# Shaping a Minibinder for an SRPBCC Protein

The target is an SRPBCC family protein from the Terrabacteria group, possibly just one domain of it. Its binding site combines a helix with neighbouring loops and strands, and the binder is a 92-residue miniprotein.

Target sequence: MHFVQGHVIERRVSEVFAFISDPENLPRWNYYVIGCLKLDASPARVGSTYRLVRKSDTRVFSVTEFKQDSRLVIRFRAPTPPLEIRFTLESTGSGTRLTDEWELRGIAGLVAGFATAPIKRAVGQNLGKLKELLETGRTQLQDGRVERYVSGV

Starting binder: MLTDRQLGRELLAFAFERTRAGDPDALADLLFMPDFDDEFAEDRGADLSQEEIDAAREALYEFGDDEDGDPEYPPNDPESLAKLQDVIDALD

Computed backbone of the complex, before any changes:
């Protein structure tokens, strides 16, 4: 399974990156995520590991790429599907182009290929919540939770 | 006694059987629904621990991990289902 989607967020790239590069923010725009806890004590970097608590399960992922204001890549570990999520940020002068890339290889990827359209749609809806949250300071998630955000500028 | 890979093959075959029986969500449930493992264990009539199923999933996901990406496959498409059967057969 492999897909790419883009969104423009009308905020500076440094603000967008600071928010998304802190995975403890995931529950604020992903309604199926209820918590995310950093498992290591160091600042976020390549090799940082997180416990993601979802409504139905718990997963572990690590940071595999980290480039300030530009790129964040995370990879999930077995026994959950070894999904890789790649965020790329590009300044557009008035905002940020956020590219979200999902890849799942091997047998897990083949199996996920049967559900790519609904998965991509759900991801796009969550990215819409992220955009709304950062641009307006408020979003209501699909489960009714209201999340708030105060822009740094 | 089954190896981790052989048990992983049976887990995938279970999801495929449900897909052929008309469950459009069975393959997604294999990946994303933790209670799928309980249904598999019950169907086998076996006393399988979650640790044994987790090891089987690890072996399953390691198979073909170095392959380049996959195309989208609509469920119920005969060509897609045949390709999935070929993968199951390769997991001997």
């Amino acid at each position: 399974m492999h897909f790419v989607q883009g969104h423009v967020i009308e905020r500076r790239v440094s603000e967008v990156f600071a928010f998304i590069s802190d995975p403890e923010n995931l529950p604020r725009w992903n309604y199926y995520v209820i918590g995310c806890l950093k498992l290591d004590a160091s600042p976020a970097r390549v090799g940082s590991t997180y416990r993601l608590v979802r409504k139905s399960d718990t997963r572990v992922f690590s940071v595999t790429e980290f480039k300030q204001d530009s790129r964040l890549v995370i990879r999930f570990r077995a026994p959950t599907p070894p999904l890789e999520i790649r965020f790329t940020l590009e300044s557009t002068g008035s905002g940020t182009r956020l590219t979200d890339e999902w890849e799942l290889r091997g047998i897990a990827g083949l199996v996920a290929g049967f559900a790519t359209a609904p998965i991509k749609r759900a991801v796009g809806q969550n990215l819409g919540k992220l955009k709304e949250l950062l641009e307006t300071g408020r979003t209501q998630l699909q489960d009714g939770r209201v999340e708030r955000y105060v822009s740094g500028v | 006694m089954l190896t981790d890979r052989q048990l992983g093959r049976e887990l995938l075959a279970f999801a495929f059987e449900r897909t052929r029986a008309g469950d459009p969500d069975a393959l997604a449930d294999l990946l994303f629904m933790p209670d799928f493992d309980d249904e598999f264990a019950e169907d086998r009539g076996a006393d399988l621990s979650q640790e044994e199923i987790d090891a089987a999933r690890e072996a399953l996901y390691e198979f073909g991990d170095d392959e380049d990406g996959d195309p989208e496959y609509p469920p119920n498409d005969p060509e897609s289902l045949a390709k999935l059967q070929d993968v199951i057969d390769a997991l001997d």

Nothing here is measured in a lab: structures are predicted, and each outcome reflects a computed assessment of the interface. Each candidate changes the baseline, the best binder so far.

## Around the target helix

Problem: What happens with Leu27→Phe, Glu51→Asp, Pro71→Ala and Ser80→Ala?

Solution: The candidate ranks higher and becomes the baseline. In the binder's second helix, Phe27 keeps leucine's contacts with target Val111 and Phe114 and adds Ala115, so the larger ring plausibly covers this greasy patch better. Ala80 still meets target Phe114, Ala71 grazes the helix, and Asp51 makes no lasting contact. No change earns credit alone.

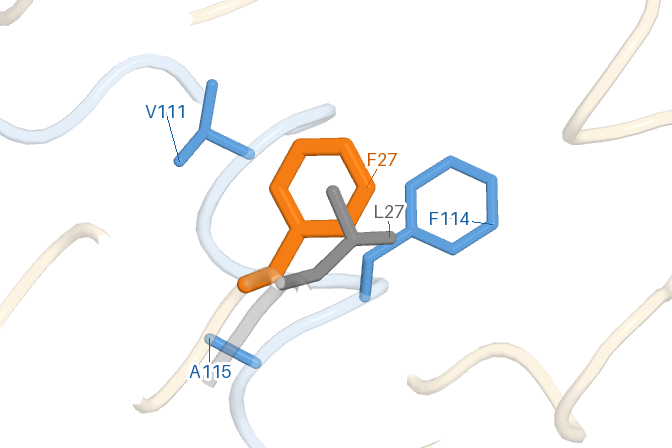
Leu27→Phe beside target Val111, Phe114 and Ala115, with the old side chain gray, the new one orange and target residues blue. Dashes in these pictures mark polar contacts in a single prediction; the text follows the consensus of the predictions, so the two can differ.

Problem: How do Asp25→Asn, Gly69→Glu and Pro74→Asp fare?

Solution: They rank far lower, with no reliable binding arrangement. Neutral asparagine cannot keep Asp25's salt bridge to target Arg121, while the two loop positions had little or no contact to lose. The cause remains open.

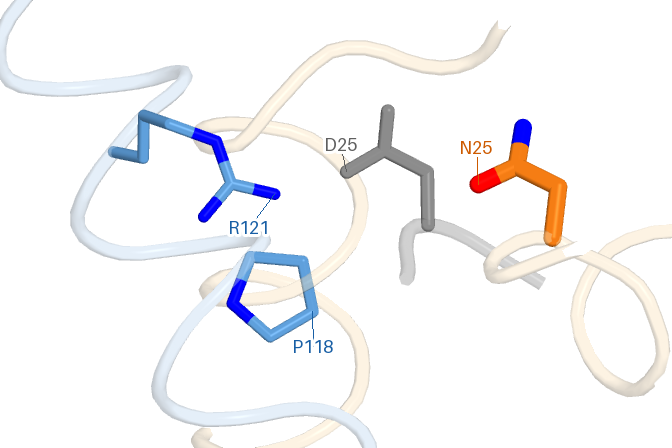
Asp25→Asn near target Pro118 and Arg121.

Problem: What about Phe27→Leu, Phe32→Ile and Ala71→Val?

Solution: The modelled interface deteriorates sharply, leaving the binder's placement uncertain. In the baseline, Phe32 rests against target Pro81, Leu83, Leu104 and Ile119, and its backbone hydrogen-bonds to Arg54. Removing two aromatic rings probably leaves these hydrophobic surfaces underfilled.

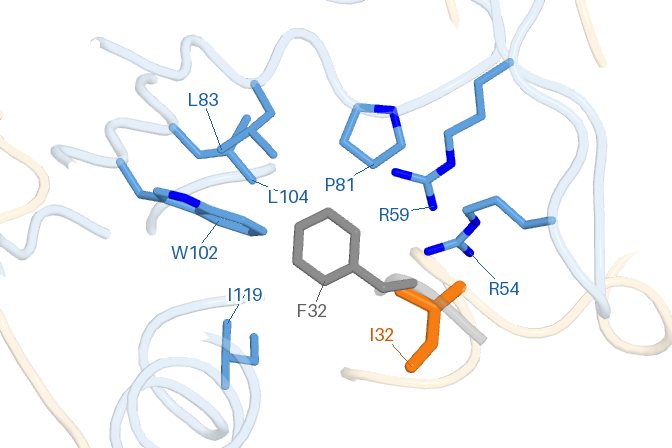
Phe32→Ile among target Arg54, Pro81, Leu83, Leu104 and Ile119.

Problem: And Thr3→Ser, Phe27→Ile and Ala80→Ser?

Solution: This set ranks much worse and yields no trustworthy complex. Thr3 has no regular target partner, but the other positions both meet target Phe114. Isoleucine offers less surface than a ring and serine adds polarity, either of which could matter.

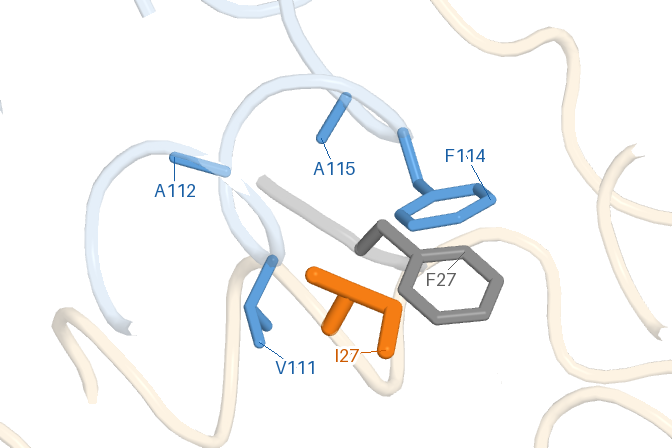
Phe27→Ile facing target Val111, Ala112, Phe114 and Ala115.

## The binder's long loop

Problem: What comes of Glu52→Asp, Gly69→Glu and Pro74→Asp?

Solution: The modelled interface improves, and all three carry forward. Gly69 only skimmed target Met1 and Gly109. Glu69 forms a salt bridge with target Arg105 and a backbone hydrogen bond with Met1, despite the like charge of Glu103 nearby. Asp74 brushes target Phe114, and Asp52 has no steady partner. Both loop changes appeared in the second candidate, so that loss may reflect Asp25→Asn or the absence of Glu52→Asp.

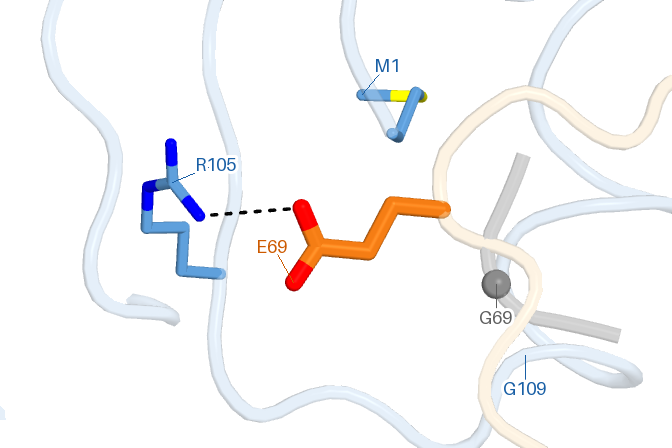
Gly69→Glu with target Met1, Arg105 and Gly109.

## The second helix and its neighbours

Problem: Does the interface accept Ala28→Met, Leu31→Tyr, Pro34→Leu and Leu84→Ser?

Solution: The candidate underperforms badly in silico, with no dependable fit. Ala28 sits against target Pro118 and Ile119, and Leu31 lightly borders nonpolar residues including Val111, so larger side chains may crowd both. Ser84 also offers less hydrophobic surface to target Leu110 and Phe114.

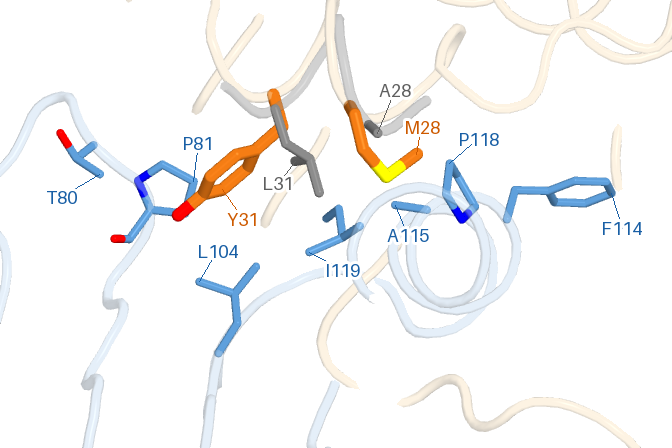
Leu31→Tyr and Ala28→Met near target Pro81, Leu104, Pro118 and Ile119.

Problem: What do Leu31→Lys, Glu58→Gly and Gly64→Ala do?

Solution: Together they are predicted to be very harmful, and docking becomes uncertain. All three original residues touch the target only lightly. Lys31, however, would bring a charge near target Leu104, Val111 and Ile119, and Gly58 could loosen the binder's fourth helix.

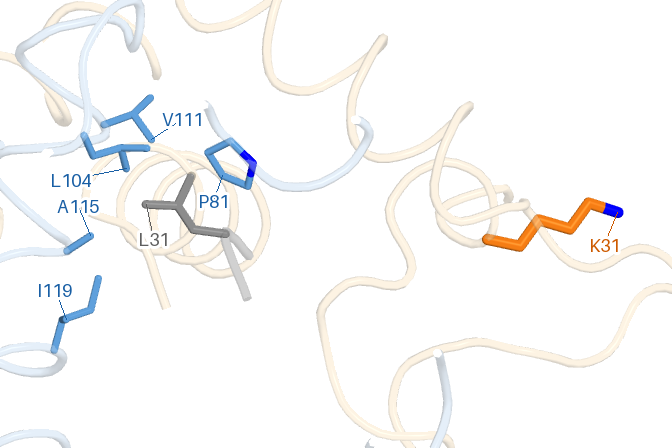
Leu31→Lys beside target Pro81, Leu104, Val111, Ala115 and Ile119.

Problem: How about Leu12→Asn, Phe27→Met, Tyr61→Leu and Phe63→Trp?

Solution: The design ranks far lower and finds no convincing orientation. Flexible methionine may replace Phe27's flat ring poorly. Tyr61's ring, which lies against target Pro81 and Ile107, also goes, while Asn12 could weaken the binder's own packing.

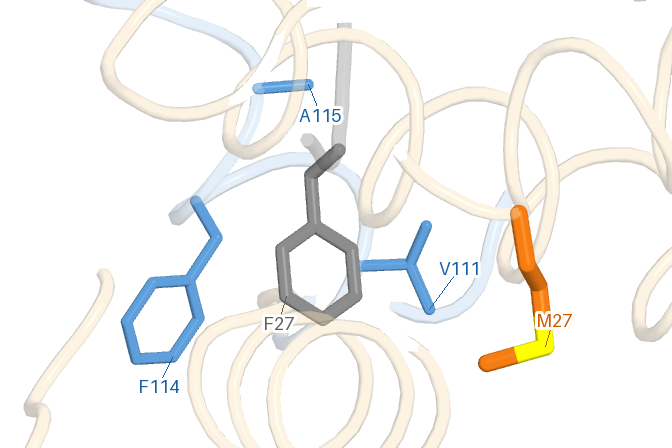
Phe27→Met opposite target Val111, Phe114 and Ala115.

Problem: What if Phe27→Met comes with Leu31→Tyr, Glu72→Asp and Leu84→Met?

Solution: The ranking is again much worse, with no credible complex. Beyond reshaping three hydrophobic residues, this shortens Glu72, whose salt bridge to target Lys120 may need glutamate's reach.

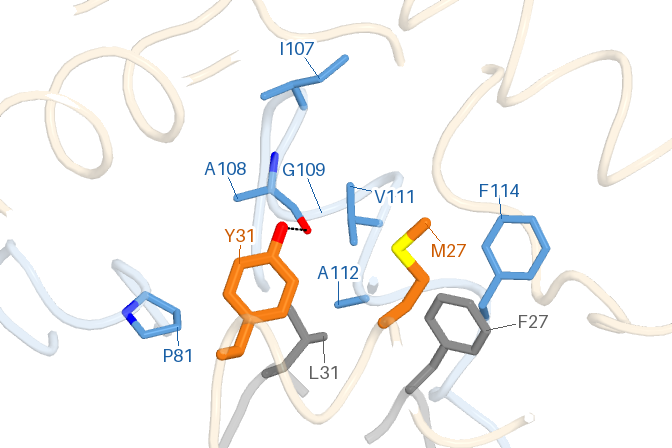
Leu31→Tyr and Phe27→Met near target Pro81, Ile107, Val111 and Phe114.

## The flanks of the site

Problem: Where do Pro34→Met, Asp35→Gly, Leu60→Met and Ala71→Ser lead?

Solution: The interface deteriorates severely in the model, and placement is unresolved. At the start of the binder's third helix, Pro34 nestles against target Tyr32, Arg54, Ser56 and Asp57, while Asp35 hydrogen-bonds to Tyr32 and Ser56. Losing a rigid ring and a polar side chain may unsettle this edge.

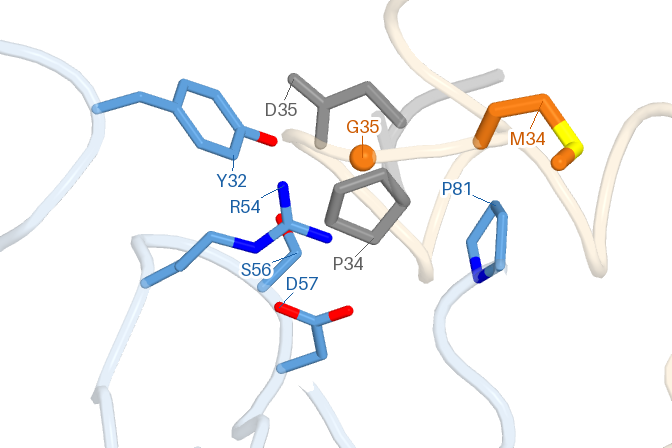
Pro34→Met and Asp35→Gly by target Tyr32, Arg54, Ser56 and Asp57.

Problem: What follows from Thr19→Leu, Asp25→Asn and Asn76→Asp?

Solution: The candidate strongly outperforms the baseline in silico and replaces it. In the first helix, Thr19 had no steady contact, but Leu19 reaches target Phe114, plausibly burying more of that ring. Binder Leu31 also settles against target Ile107 and Val111, while Asp76 stays unengaged. Asn25 gives up the salt bridge to target Arg121, so that pairing is dispensable here.

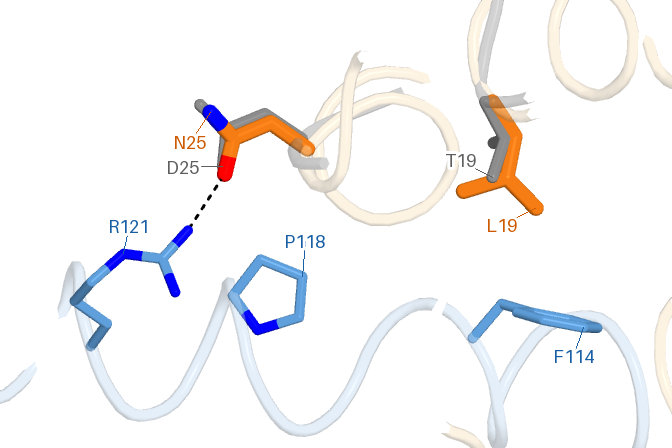
Asp25→Asn and Thr19→Leu with target Phe114, Pro118 and Arg121.

Problem: What is the effect of Met33→Gly, Arg44→Met and Phe63→Ala?

Solution: They rank far worse, with no well-defined docking. Met33 leans on target Tyr32, Phe63 just grazes target Ala108, and Arg44 has no steady contact. These modest contacts hardly explain the drop, so lost support within the binder may contribute.

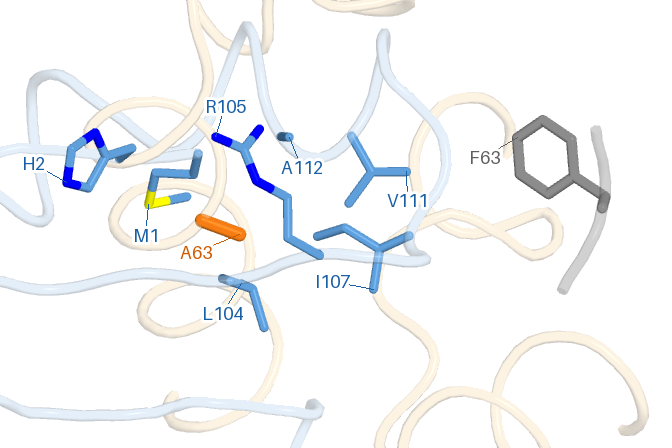
Phe63→Ala near target Leu104, Arg105, Ile107 and Val111.

## The hydrophobic centre

Problem: How does the binder respond to Leu19→Glu, Phe63→Ile and Lys83→Arg?

Solution: It ranks much lower and shifts on the target. Glu19 loses target Phe114, as might be expected of a charge replacing a hydrocarbon, and Arg83 loses target Leu110. Ile63 gains a backbone hydrogen bond to target Ile107, but binder Ala28 leaves target Pro118 and Ile119.

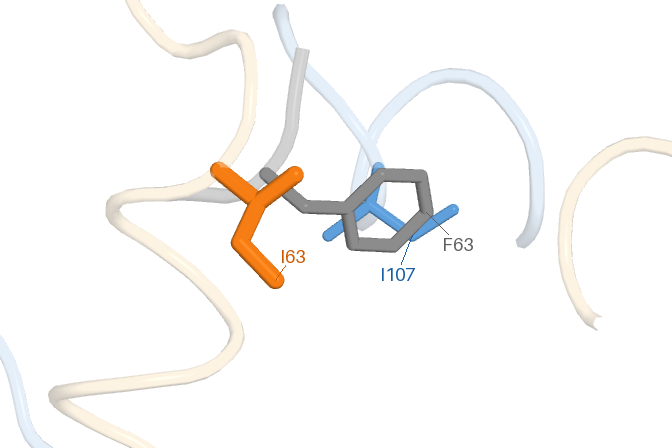
Phe63→Ile next to target Ile107.

Problem: What results from Ala28→Tyr, Phe32→Gln and Tyr61→Phe?

Solution: The combination is predicted to be highly harmful, leaving the complex in doubt. Tyrosine may be too bulky against target Pro118 and Ile119, and glutamine too polar for Phe32's place by target Pro81 and Leu83. The subtler loss of Tyr61's hydroxyl cannot be judged separately.

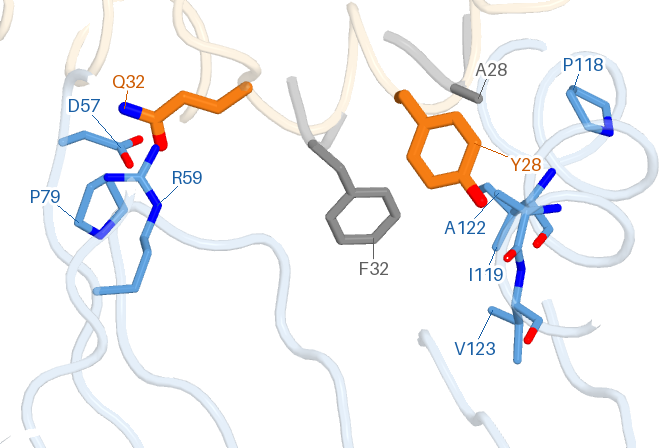
Phe32→Gln and Ala28→Tyr near target Asp57, Arg59, Pro118 and Ile119.

Problem: And Leu19→Lys, Tyr61→Leu, Asp65→Asn and Pro75→Glu?

Solution: This candidate falls far below the baseline, without a reliable orientation. Position 19 again puts a charge by target Phe114, and position 61 loses its ring. Asp65 hydrogen-bonds to the backbone of target Gly109 and Leu110, at the start of the helix, where neutral asparagine is probably a weaker partner.

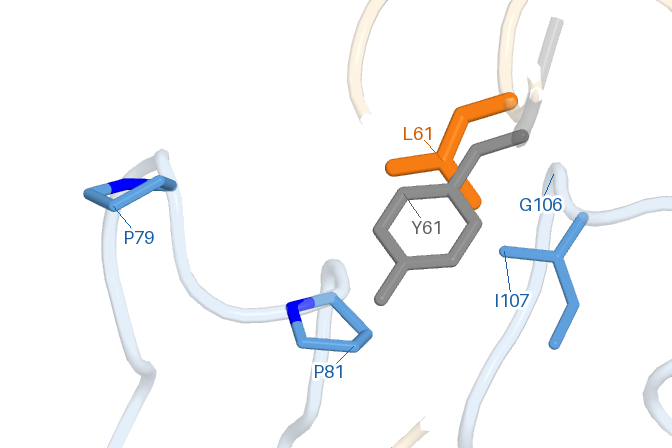
Tyr61→Leu beside target Pro79, Pro81, Gly106 and Ile107.

## The rim and the long loop

Problem: How do Leu30→Ala, Met33→Phe and Asp38→Tyr perform?

Solution: They underperform heavily in silico. Phe33 keeps methionine's contact with target Tyr32, but Ala30 and Tyr38 lose light contacts with target Val111 and Ser56, respectively. Elsewhere, binder Leu31 leaves target Pro81 and Glu72 loses its bridge to target Lys120, suggesting that the disturbance spreads.

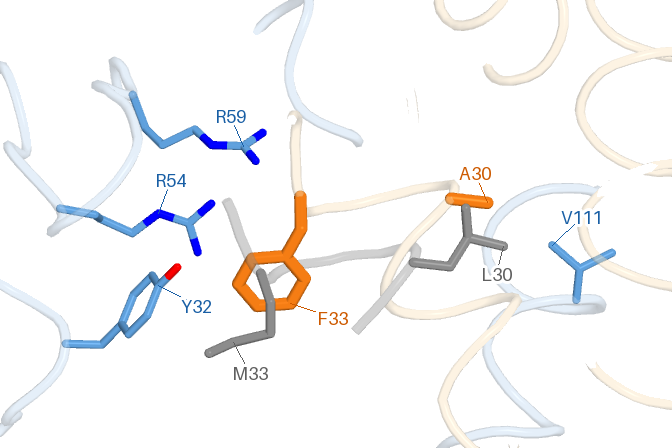
Met33→Phe and Leu30→Ala with target Tyr32, Arg54, Arg59 and Val111.

Problem: What happens with Asp54→Gly, Glu69→Gln and Ala71→Leu?

Solution: The modelled interface deteriorates greatly, and the binder moves. Uncharged Gln69 loses the salt bridge to target Arg105 and the backbone bond to Met1, while Gly54 only skims target Pro79. Leu71 gains target Leu110, but Leu19 parts from target Phe114. A new greasy contact apparently cannot offset these losses.

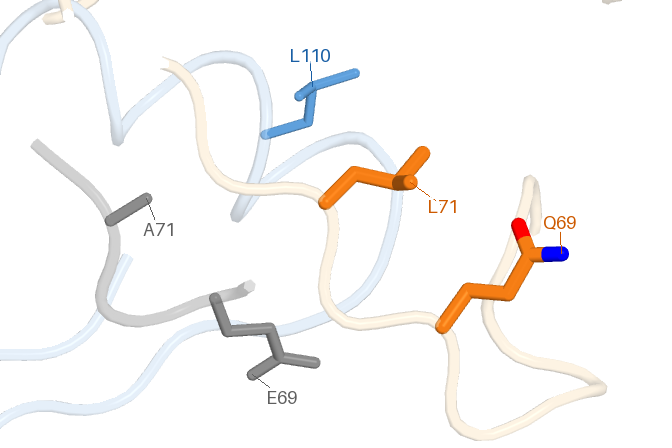
Glu69→Gln and Ala71→Leu, with target Leu110.

Problem: How do Pro34→Ser, Glu58→Met, Tyr73→Val and Val87→Ile compare?

Solution: They rank far lower, and no arrangement is convincing. Tyr73 spreads over target Leu110, Gly113 and Phe114, an area valine probably cannot cover. Pro34's fit against target Arg54 and Ser56 may suffer too.

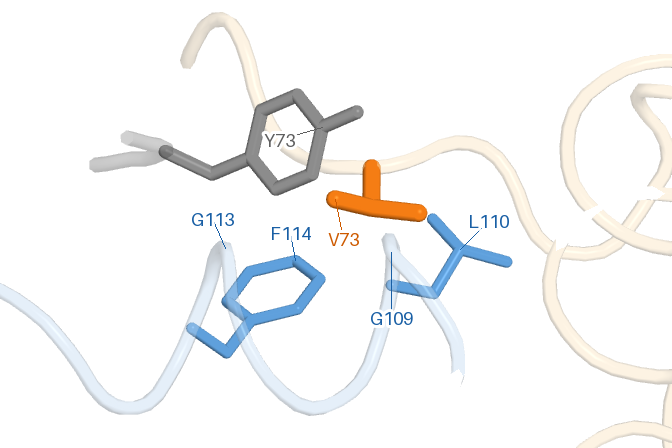
Tyr73→Val against target Gly109, Leu110, Gly113 and Phe114.

## What this target wants

The best design is the candidate that adds Thr19→Leu, Asp25→Asn and Asn76→Asp to the changes from the first and fifth candidates. It ranks far above the start, with a confidently predicted interface.

Final binder: MLTDRQLGRELLAFAFERLRAGDPNAFADLLFMPDFDDEFAEDRGADLSQDDIDAAREALYEFGDDEDEDAEYDPDDPEALAKLQDVIDALD

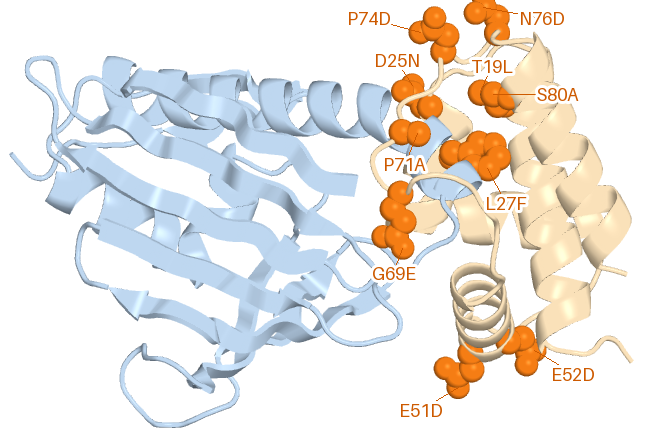
The final complex, with the target pale blue, the binder pale orange and side chains that differ from the start as orange spheres.

Because changes come in groups, each preference is an inference. The predictions favor a nonpolar cover for target Leu110, Val111 and Phe114, built from binder Leu19, Phe27, Tyr73, Ala80 and Leu84. Binder Leu31, Phe32 and Tyr61 extend that cover around target Pro81, with small Ala28 against target Ile119 and rigid Pro34 at the edge.

Around this centre, they favor acids with specific partners: binder Asp65 at the start of the target helix, Glu69 and Asp70 at target Arg105, and Glu72 at target Lys120. They argue against charges at binder positions 19 and 31, extra bulk at 28 and 31, and giving up the aromatic rings at 27, 32, 61 and 73.